# Shaping an Antibody Surface for Two Tryptophans and a Proline-Rich Loop

The target is an HNH endonuclease signature motif containing protein from Tateyamaria sp. HNH motifs are best known from enzymes that cut nucleic acids. The site poses a mixed chemical problem. Trp13 and Trp25 offer broad aromatic faces, and Pro61, Pro63 and Pro64 lie in a stiff, greasy loop. Between them lie polar groups: the charged side chain of Glu10, several asparagines, and stretches of backbone. A binder must cover the greasy parts without leaving the polar ones unsatisfied.

Target sequence: MVGKRAPTVERFWEKVEVTDSDSCWNWQASTNGAGYGMLWSPEYGRKILAHRFSFEVANGPLPPNSLVLHSCDNRACVNPNHLRIGTFKDNVADIGRVEARRCATT

The binder is an antibody Fv with a heavy chain (HC) and a light chain (LC), numbered sequentially along each chain as shown.

Starting binder: VH: EVQLQQSGAELVKPGASVKLSCKASGYSRRSITMHWVKQRPGRGLEWIGRIFAVAELPKYNEKFKSKATLTVDKPSSTAYMQLSSLTSEDSAVYYCARTSYYSPYSLVYWGQGTTLTVSS VL: QAVVTQESALTTSPGETVTLTCRSSTGAITTGYLYNWVQEKPDHLFTGLIGGTSNRLPGVPARFSGSLIGNKAALTITGAQTEDEAIYFCALISVFTRVFGGGTKLTVL

Co-folded model of the target and the binder:
């Protein structure tokens, strides 16, 4: 072991493109297969969802079985202004809304 | 060293508004969230709300949503709380408290408090 | 509408171990909720002690520890000192709100 690990919060901010408070803040590192930003966390000993971490930093710890959903429909966005708490059921509804928009724009 | 310096005591009349300030020092770039807390004798502590400075994103305790307005001036590292339509129930000591960069859920650093007296 | 309940007062002596407790009306002291402990000394001097239920915050003496005991959050002072005479608040932390307990006045005689 030759160096100390940077804490999760330092790792997070190093990989975020911070812009205006109302604009998307895009994750600048790896994503999972669904397009969500991923971050190795020394404190948790695993990869975590970057947008979930951002939401928790801004709002506090999440209850069990909760998800963090995007209001901007940009899965790589980590701006807490574009994030809300939801459930698995809410996530399915959001997917349907995005697909309905896509179909309606012909 | 993180230090929070709050504005001085205020004596105001009912119905007025007041704007309290809280200047952060030290880790202000790393200060993610500034919280505001009300203390009245015998009433304990009440969480008013917080502002996430980098996003300028306020969130309020529902009880205070129509009473308090939280803002931040990022260049000066100063958070503000405006209290409106003051009544005697608003007489209290008000604290700012912030999270640390490494403890984002905890009110680690506290200001010295600002005493607000609303006299009739 | 969570209510957080603490002992109103406790008395201890220098060198003794004392435990302050904190209970939420929502019942569960489990994952998904966190407790913080804050110390108030005279002249409104507030200092964070414990975050994340059990994590000692920077600069806090090692005699302070946080834990869960049954369905309560606990702040333990192992080897209390006279300067530990203070009011101790716990707070229930969630994404939606922070609720403080009424505070425990600790007297060290």
């Amino acid at each position: 072991m030759v160096g100390k690990r940077a804490p999760t919060v330092e790792r997070f901010w190093e990989k975020v493109e911070v812009t205006d408070s109302d604009s998307c803040w895009n994750w600048q590192a790896s994503t999972n297969g669904a397009g969500y930003g991923m971050l190795w966390s020394p404190e948790y000993g695993r990869k975590i969802l970057a947008h979930r971490f951002s939401f928790e930093v801004a709002n506090g710890p999440l209850p069990p079985n909760s998800l963090v959903l995007h209001s901007c429909d940009n899965r790589a966005c980590v701006n807490p202004n574009h994030l809300r708490i939801g459930t698995f059921k809410d996530n399915v509804a959001d997917i349907g809304r995005v697909e309905a928009r896509r179909c309606a724009t012909t | 060293e993180v230090q929070l310096q709050q504005s001085g005591a205020e004596l105001v009349k009912p119905g007025a508004s007041v704007k309290l300030s809280c200047k952060a020092s030290g880790y202000s770039r790393r200060s993610i969230t500034m919280h505001w807390v009300k203390q009245r004798p015998g009433r304990g502590l009440e969480w008013i709300g917080r502002i996430f400075a980098v996003a300028e994103l306020p969130k309020y305790n529902e009880k205070f949503k129509s009473k308090a307005t939280l803002t931040v001036d990022k260049p000066s590292s100063t958070a503000y709380m405006q209290l409106s339509s003051l009544t005697s129930e608003d007489s209290a000591v008000y604290y700012c408290a912030r999270t640390s960069y490494y403890s984002p859920y905890s009110l680690v650093y506290w200001g010295q408090g600002t005493t607000l007296t609303v006299s009739s | 509408q969570a209510v957080v309940t603490q002992e109103s007062a406790l008395t201890t002596s220098p060198g003794e171990t004392v435990t302050l407790t904190c209970r939420s009306s929502t019942g569960a002291i489990t994952t998904g909720y966190l407790y913080n402990w804050v110390q108030e000394k005279p002249d409104h001097l507030f200092t964070g002690l414990i975050g994340g239920t059990s994590n000692r915050l920077p600069g806090v003496p090692a005699r302070f520890s946080g834990s869960l005991i049954g369905n309560k959050a606990a702040l333990t002072i192992t080897g209390a000192q006279t300067e530990d005479e203070a009011i101790y608040f716990c707070a229930l932390i969630s994404v939606f709100t922070r609720v403080f307990g009424g505070g425990t006045k600790l007297t060290v005689l």

Structures and outcomes alike were computed, not measured, so every binding effect below is a prediction. Each variant was built from the running best and replaced it only if predicted to bind better; otherwise its edits were dropped.

## The Val57 pocket, the proline loop and the Asn81 edge

The opening variant combined HC F52V + HC Y105N + LC G32A + LC V95W. The predicted binding call for these edits against the target was a large loss. HC Phe52 had lain against Trp13, Val57, Ala58 and Pro80, HC Tyr105 against Glu56, Gly60 and Pro61, and LC Val95 against the Phe55 to Leu62 stretch; LC Gly32 only grazed the prolines. The model could not place the variant reliably, so its new contacts cannot be read. Losing two aromatic rings while adding a bulky one at LC 95 may have upset the fit.

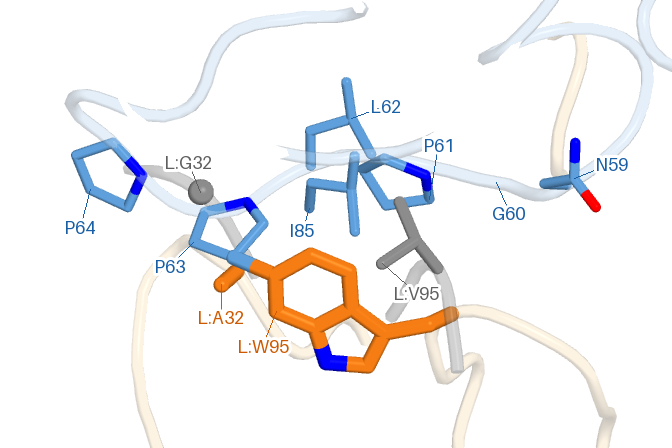
LC V95W and LC G32A near target residues Asn59, Pro61, Leu62 and Pro64, with old side chains gray, new ones orange and the target's residues blue. Only one of the repeated predictions is pictured each time, with dashes for its possible hydrogen bonds; the text follows the consensus of the predictions, so the two can differ.

Next came HC A55Q + HC Y102I + LC L34V + LC I93L. Binding after these edits was predicted to be far worse than that of the running best. HC Ala55 had sat against Trp25, its backbone hydrogen-bonded to Asn81. HC Tyr102 had covered Pro7 and Val9 and hydrogen-bonded to Glu10, while LC Leu34 rested on Pro61 and LC Ile93 grazed it. Again the model gave no trustworthy placement. Isoleucine cannot replace tyrosine's polar group, which is one plausible cause among the four edits.

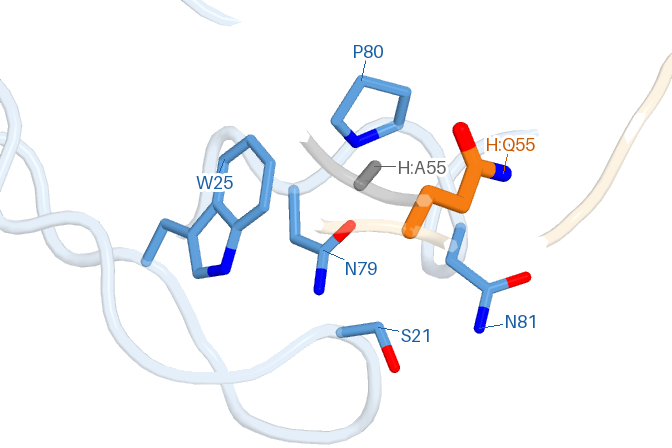
HC A55Q beside target residues Trp25, Pro80 and Asn81.

## The heavy-chain loops beside Glu10 and Trp13

The following variant carried HC R30K + HC P104E + LC I93V + LC F96Y. Versus the running best, it was probably the weaker binder, by a plain margin. HC 30 shifted from a light touch on Glu10 to one on Trp13, and HC 104 from Val57 to the target's Tyr44. LC Val93 settled more firmly on Pro61, and LC Tyr96 kept Phe96's contact with Ile85. Elsewhere, HC Tyr102 let go of Val9. The charge introduced by P104E, in place of a greasy proline, may have contributed.

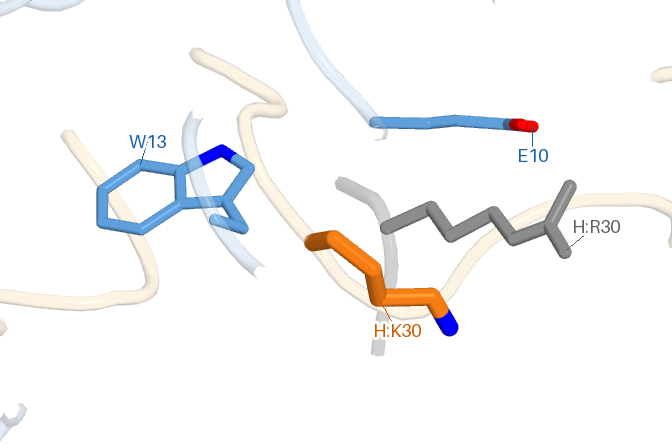
HC R30K beside target residues Glu10 and Trp13.

Then HC R30K + HC Y102G + LC L34V + LC I93V were tried together. What happened to predicted binding was that it went down, plainly. HC Lys30 now lay firmly against Trp13, yet HC Gly102 held none of Tyr102's contacts with Pro7, Val9 and Glu10. LC Val34 kept only a loose touch on Pro61, and LC 93 stayed at its edge. Glycine has no side chain to cover this patch, a likely cost, though the variant does not isolate it.

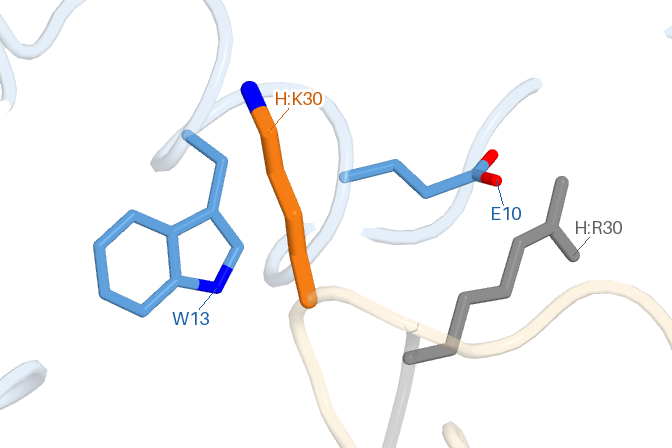
HC R30K beside target residues Glu10 and Trp13, in the variant that also carried HC Y102G.

## The backbone of Glu56 and Val57, and the light-chain rim

The next set was HC T33N + HC Y105W + LC F96Y. The predicted binding call for these edits against the target was a gain, of plain size, and all three were carried forward. HC Thr33 had only brushed Val57 and Ala58; the Asn33 side chain hydrogen-bonded to the backbone of Val57. HC Trp105 kept Tyr105's contacts with Glu56, Gly60 and Pro61 and added a hydrogen bond to the backbone of Glu56. LC Tyr96 touched Ile85 more loosely than Phe96 had. The two new polar contacts probably outweighed that loosening.

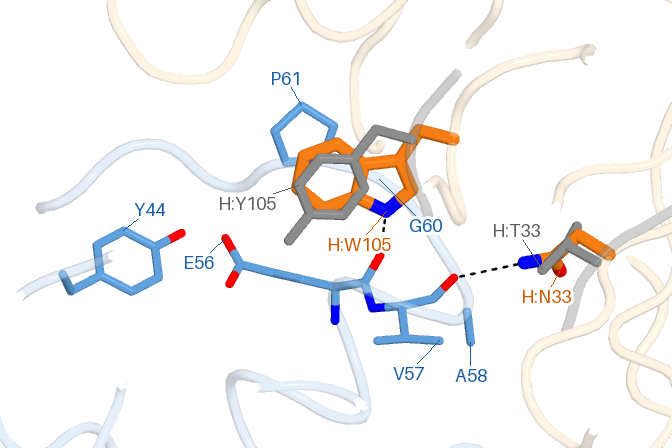
HC Y105W and HC T33N near target residues Glu56, Val57, Gly60 and Pro61.

From that design came HC R30K + HC S106G + LC T31D + LC I93V. Binding after these edits was predicted to be plainly better than that of the running best, and all four were kept. HC Lys30 held Trp13 but gave up Arg30's contact with Val18. LC Asp31 stayed on Pro64 as Thr31 had, LC Val93 still grazed Pro61, and HC 106 touched nothing before or after. The one clear addition came from an unedited residue: HC Lys59 hydrogen-bonded to the backbone of Asn59. That may have helped, but the contacts do not show which edit mattered.

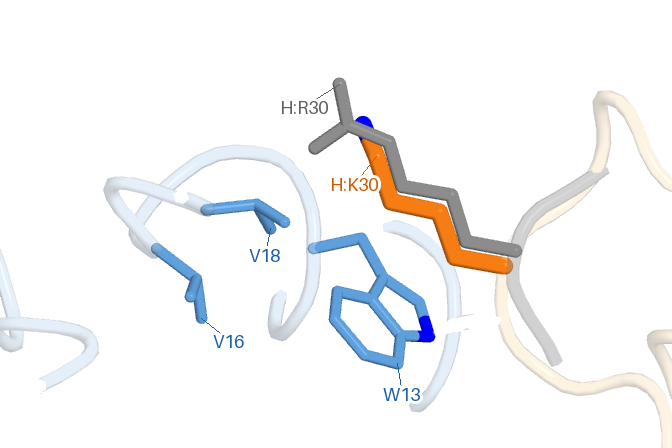
HC R30K near target residues Trp13 and Val18.

The next variant held HC N33M + HC L57T + HC Y101L + LC S94F. Versus the running best, it was probably the weaker binder, by a large margin. HC Met33 covered Val57 but lost Asn33's hydrogen bond. HC Thr57 exchanged Leu57's greasy contact with Pro80 and Asn81 for a hydrogen bond to Asn81. HC Leu101 only skimmed the helix where Tyr101 had covered Val9, Glu10 and Trp13, while LC 94 changed little. LC Tyr96 gained contacts with Asn59, but the hydrogen bonds of HC Ser31 and HC Lys59 vanished. Swapping an aromatic ring for a smaller side chain beside Trp13 is a likely part of the loss.

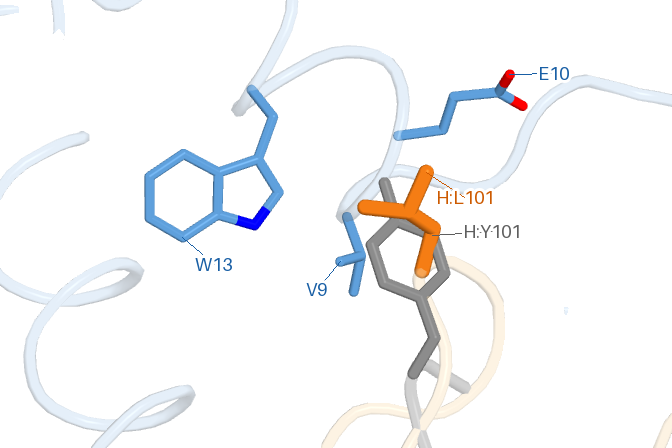
HC Y101L near target residues Val9, Glu10 and Trp13.

Three edits followed: HC R29S + HC P58V + HC S103G. What happened to predicted binding was that it went down, by a large amount. Only HC Arg29 had been near the target, lightly touching Glu10; Ser29 did not reach it, and positions 58 and 103 made no steady contact before or after. Yet HC Tyr101 left Glu10 and Trp13, HC Lys59 lost its hydrogen bond, and HC Tyr102 moved onto Glu43. Losing a positive charge near Glu10 may have hurt, but the direct contacts do not explain so large a drop.

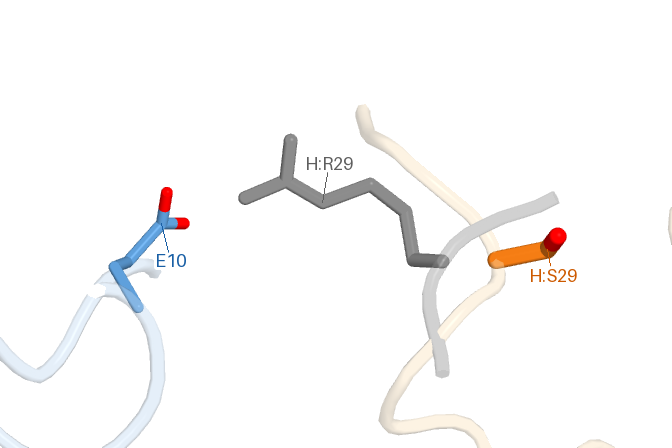
HC R29S beside target residue Glu10.

## The charged and aromatic contacts around Trp13

The variant HC K30L + HC L57F + HC K59E + LC D31R came next. The predicted binding call for these edits against the target was a large loss. In the running best, HC Lys30 lay on Trp13, HC Leu57 on Pro80 and Asn81, and LC Asp31 on Pro64, while HC Lys59 hydrogen-bonded to the backbone of Asn59. No reliable placement emerged for the variant. Two of its edits reversed a charge, which may have disturbed the fit.

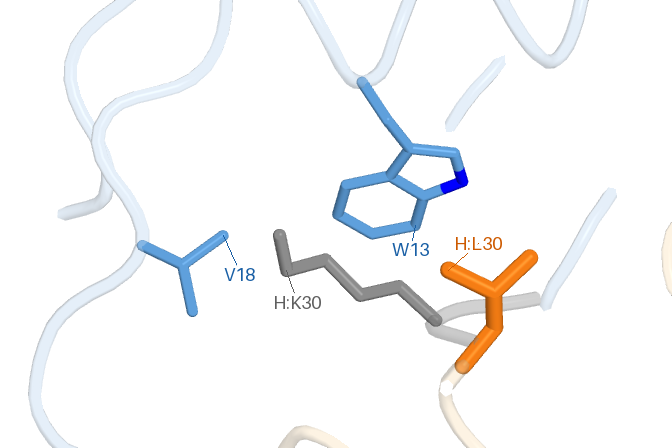
HC K30L near target residues Trp13 and Val18, with the variant laid onto the earlier design's pose.

Another variant joined HC S31G + HC N33R + HC F52G + LC S94W. Binding after these edits was predicted to be far worse than that of the running best. HC Arg33 kept the hydrogen bond to Val57's backbone and also covered Val57 and Ala58. HC Gly31, however, lost Ser31's hydrogen bond to Trp13, and HC Gly52 reached nothing. LC Trp94 was no better anchored than Ser94. Nearby, HC Val54 came away from both tryptophans and HC Ala55 lost its bond to Asn81. The missing bulk at HC 52 probably left a gap that the new contacts did not fill.

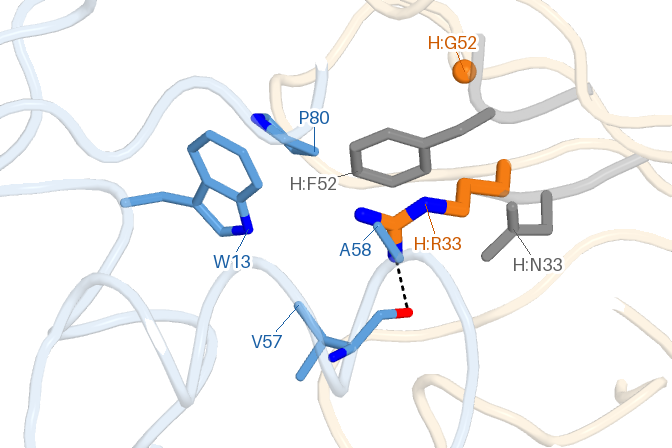
HC N33R and HC F52G near target residues Trp13, Val57, Ala58 and Pro80.

HC S31R + HC F52G + HC Y102V + LC S94Q were then combined. Versus the running best, this variant was probably the weaker binder, again by a large margin. HC Arg31 lay on Trp13 but lost the hydrogen bond, and HC Gly52 was once more out of contact. HC Val102 kept Pro7 but not Val9 or Glu10, and LC Gln94 grazed the same residues as Ser94. HC Lys30 and HC Lys59 also lost their contacts. Removing two aromatic side chains likely cost greasy coverage.

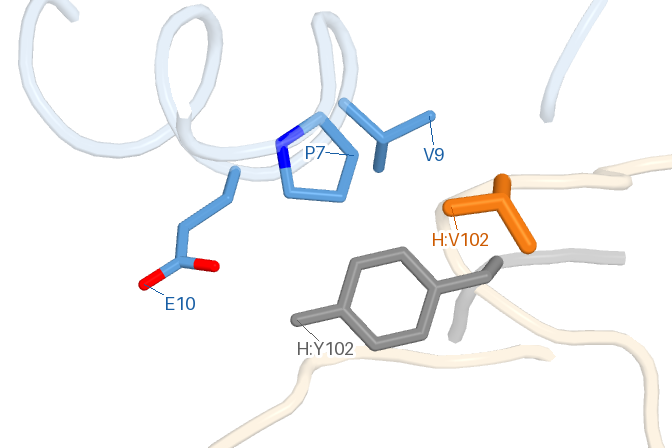
HC Y102V near target residues Pro7, Val9 and Glu10.

A different kind of test was HC V108D + LC I29V + LC Y35A. What happened to predicted binding was that it went down, plainly. None of these residues touched the target before or after, so any effect was indirect. HC Lys59 lost its hydrogen bond, LC Asp31 left Pro64, and HC Tyr101 traded Glu10 for Val57. Changes in charge and size may have disturbed the antibody's own packing, but the contacts cannot confirm it.

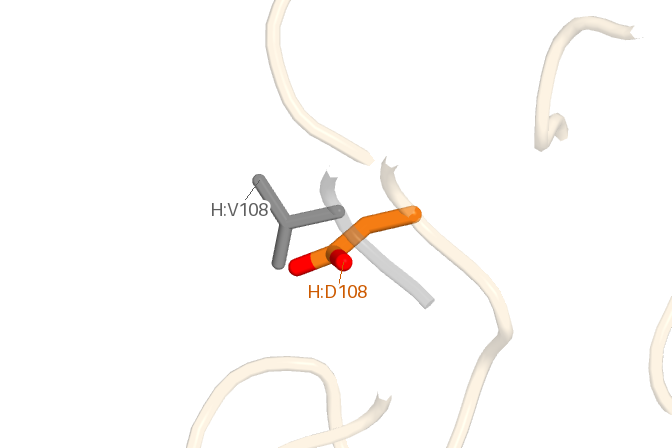
HC V108D, with no target residue close enough to be drawn.

## The aromatic core and its polar neighbors

The next combination was HC F52Y + HC W105N + LC L34Y + LC Y96H. The predicted binding call for these edits against the target was a large loss. HC Phe52 had filled the space between Trp13, Val57, Ala58 and Pro80. HC Trp105 had covered Glu56, Gly60 and Pro61 and bonded to Glu56's backbone, LC Leu34 had rested on Pro61, and LC Tyr96 had grazed Ile85. The variant could not be placed with confidence. Asparagine's lack of an aromatic ring at HC 105 is a plausible contributor.

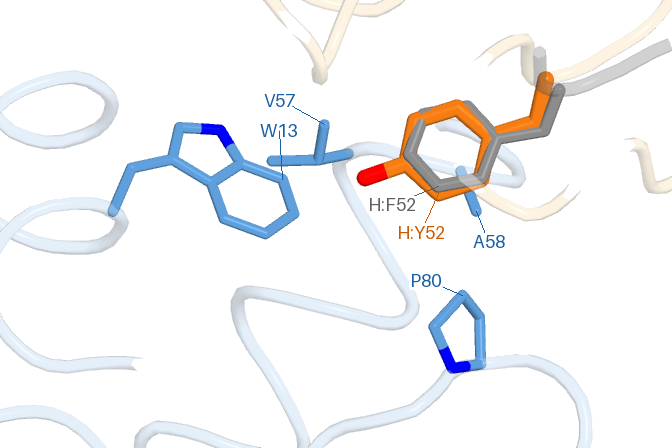
HC F52Y near target residues Trp13, Val57, Ala58 and Pro80.

Then came HC N33D + HC K59R + LC Y33G + LC Y96T. Binding after these edits was predicted to be far worse than that of the running best. HC Asn33 and HC Lys59 had each hydrogen-bonded to target backbone, at Val57 and Asn59; LC Tyr33 and LC Tyr96 had made only light contact with Pro61 and Ile85. The variant's placement was too uncertain to read. K59R kept the positive charge, so the negative charge of N33D and the two lost rings are likelier suspects, though none was isolated.

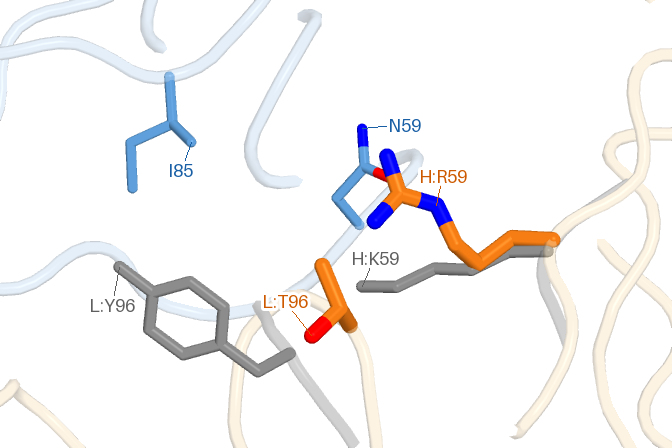
HC K59R and LC Y96T near target residues Asn59 and Ile85, with the variant laid onto the earlier design's pose.

HC S31G + HC L57V + HC Y102P formed the next variant. Versus the running best, it was probably the weaker binder, by a large margin. HC Gly31 only skimmed Trp13 and Val57, HC Val57 kept Asn81 but not Pro80, and HC Pro102 lost every contact Tyr102 had made. HC Phe52 gained Trp25, but HC Ala55 and HC Lys59 lost their hydrogen bonds. Proline has neither tyrosine's ring nor its polar group, which may account for part of the loss.

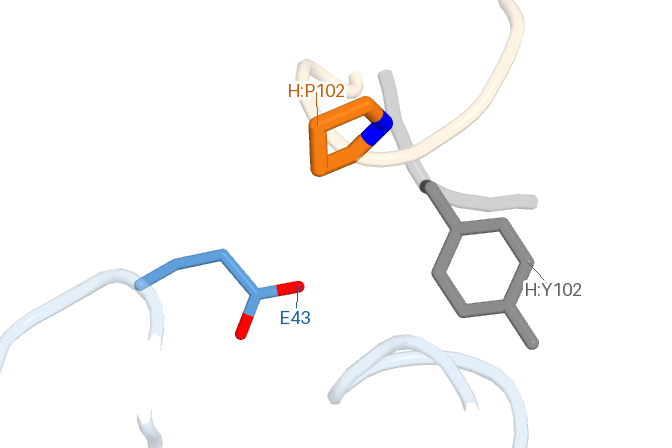
HC Y102P near target residue Glu43, with the old binder laid onto the new pose.

Another four edits were HC K30S + HC S31I + HC A55T + LC L34V. What happened to predicted binding was that it went down, by a large amount. HC Lys30 had lain on Trp13, HC Ser31 had hydrogen-bonded to it, HC Ala55 had fitted against Trp25, and LC Leu34 had rested on Pro61. The model again found no dependable placement. Isoleucine cannot form serine's side-chain hydrogen bond, one possible cause among several.

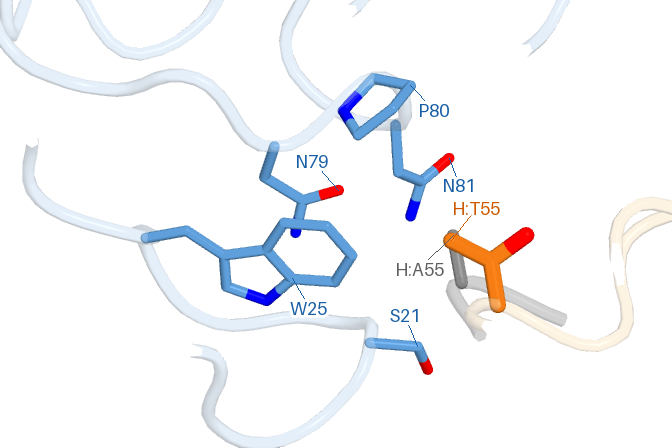
HC A55T near target residues Trp25, Asn79, Pro80 and Asn81.

The variant after that was HC K30Y + HC L57Q + LC L34Y + LC V95Q. The predicted binding call for these edits against the target was a plain loss. HC Tyr30 stayed on Trp13, LC Tyr34 stayed on Pro61, and HC Gln57 even added hydrogen bonds to Asn81 and to Pro80's backbone. LC Gln95, though, only grazed its neighbors and lost the backbone-to-backbone bond with Pro61, and HC Lys59 lost its bond as well. A polar side chain probably suited the greasy Phe55 to Leu62 surface less well than valine.

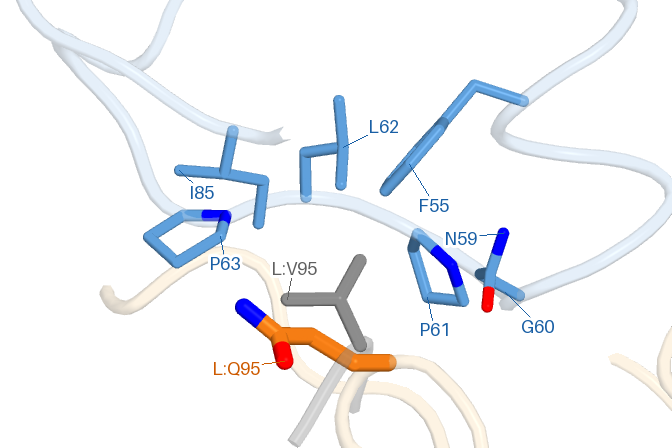
LC V95Q near target residues Phe55, Asn59, Pro61 and Leu62.

## The assembled interface

That was the last trial. The overall best was the starting antibody carrying HC R30K + HC T33N + HC Y105W + HC S106G + LC T31D + LC I93V + LC F96Y, predicted to bind far better than the start.

Final binder: VH: EVQLQQSGAELVKPGASVKLSCKASGYSRKSINMHWVKQRPGRGLEWIGRIFAVAELPKYNEKFKSKATLTVDKPSSTAYMQLSSLTSEDSAVYYCARTSYYSPWGLVYWGQGTTLTVSS VL: QAVVTQESALTTSPGETVTLTCRSSTGAITDGYLYNWVQEKPDHLFTGLIGGTSNRLPGVPARFSGSLIGNKAALTITGAQTEDEAIYFCALVSVYTRVFGGGTKLTVL

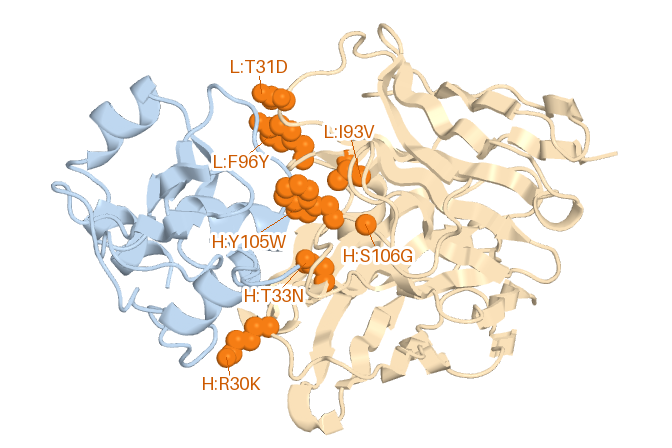
The whole final complex, with the target pale blue, the binder pale orange, and the side chains that differ from the start shown as orange spheres.

## What this target wants from a binder

The predictions favor a greasy, largely aromatic heavy-chain surface edged with a few well-placed polar groups. Most edits were tested in groups, so these lessons are leanings rather than proofs.

Around Trp13, they favor Phe at HC 52 and Tyr at HC 101 and 102. Every replacement tried at these positions belonged to a weaker variant, including the conservative F52Y. Tyr102 also serves Glu10. At HC 105, Trp belonged to an improved design, while Asn appeared only in losing ones.

For the polar edge, they favor Asn at HC 33, Ser at HC 31 and Lys at HC 59, each able to hydrogen-bond to the target. Lys at HC 30 appeared in both weaker and stronger variants, so its value seems to depend on its surroundings.

Where space looks limited, they favor small or medium greasy side chains: Ala at HC 55, Leu at HC 57, and Val at LC 95 and Leu at LC 34 against the proline loop. Larger, smaller or more polar substitutes there did not come out ahead in any combination tried.

What to avoid, on these predictions, is stripping aromatic bulk from the Trp13 side, putting Trp or Gln at LC 95, and reversing charges at the rim. New hydrogen bonds are no guarantee either: HC L57Q gained some, yet its variant was still predicted to be weaker. Finally, residues that never touch the target deserve care: HC S106G sat in an improved design, but the variant made only of such edits lost predicted affinity.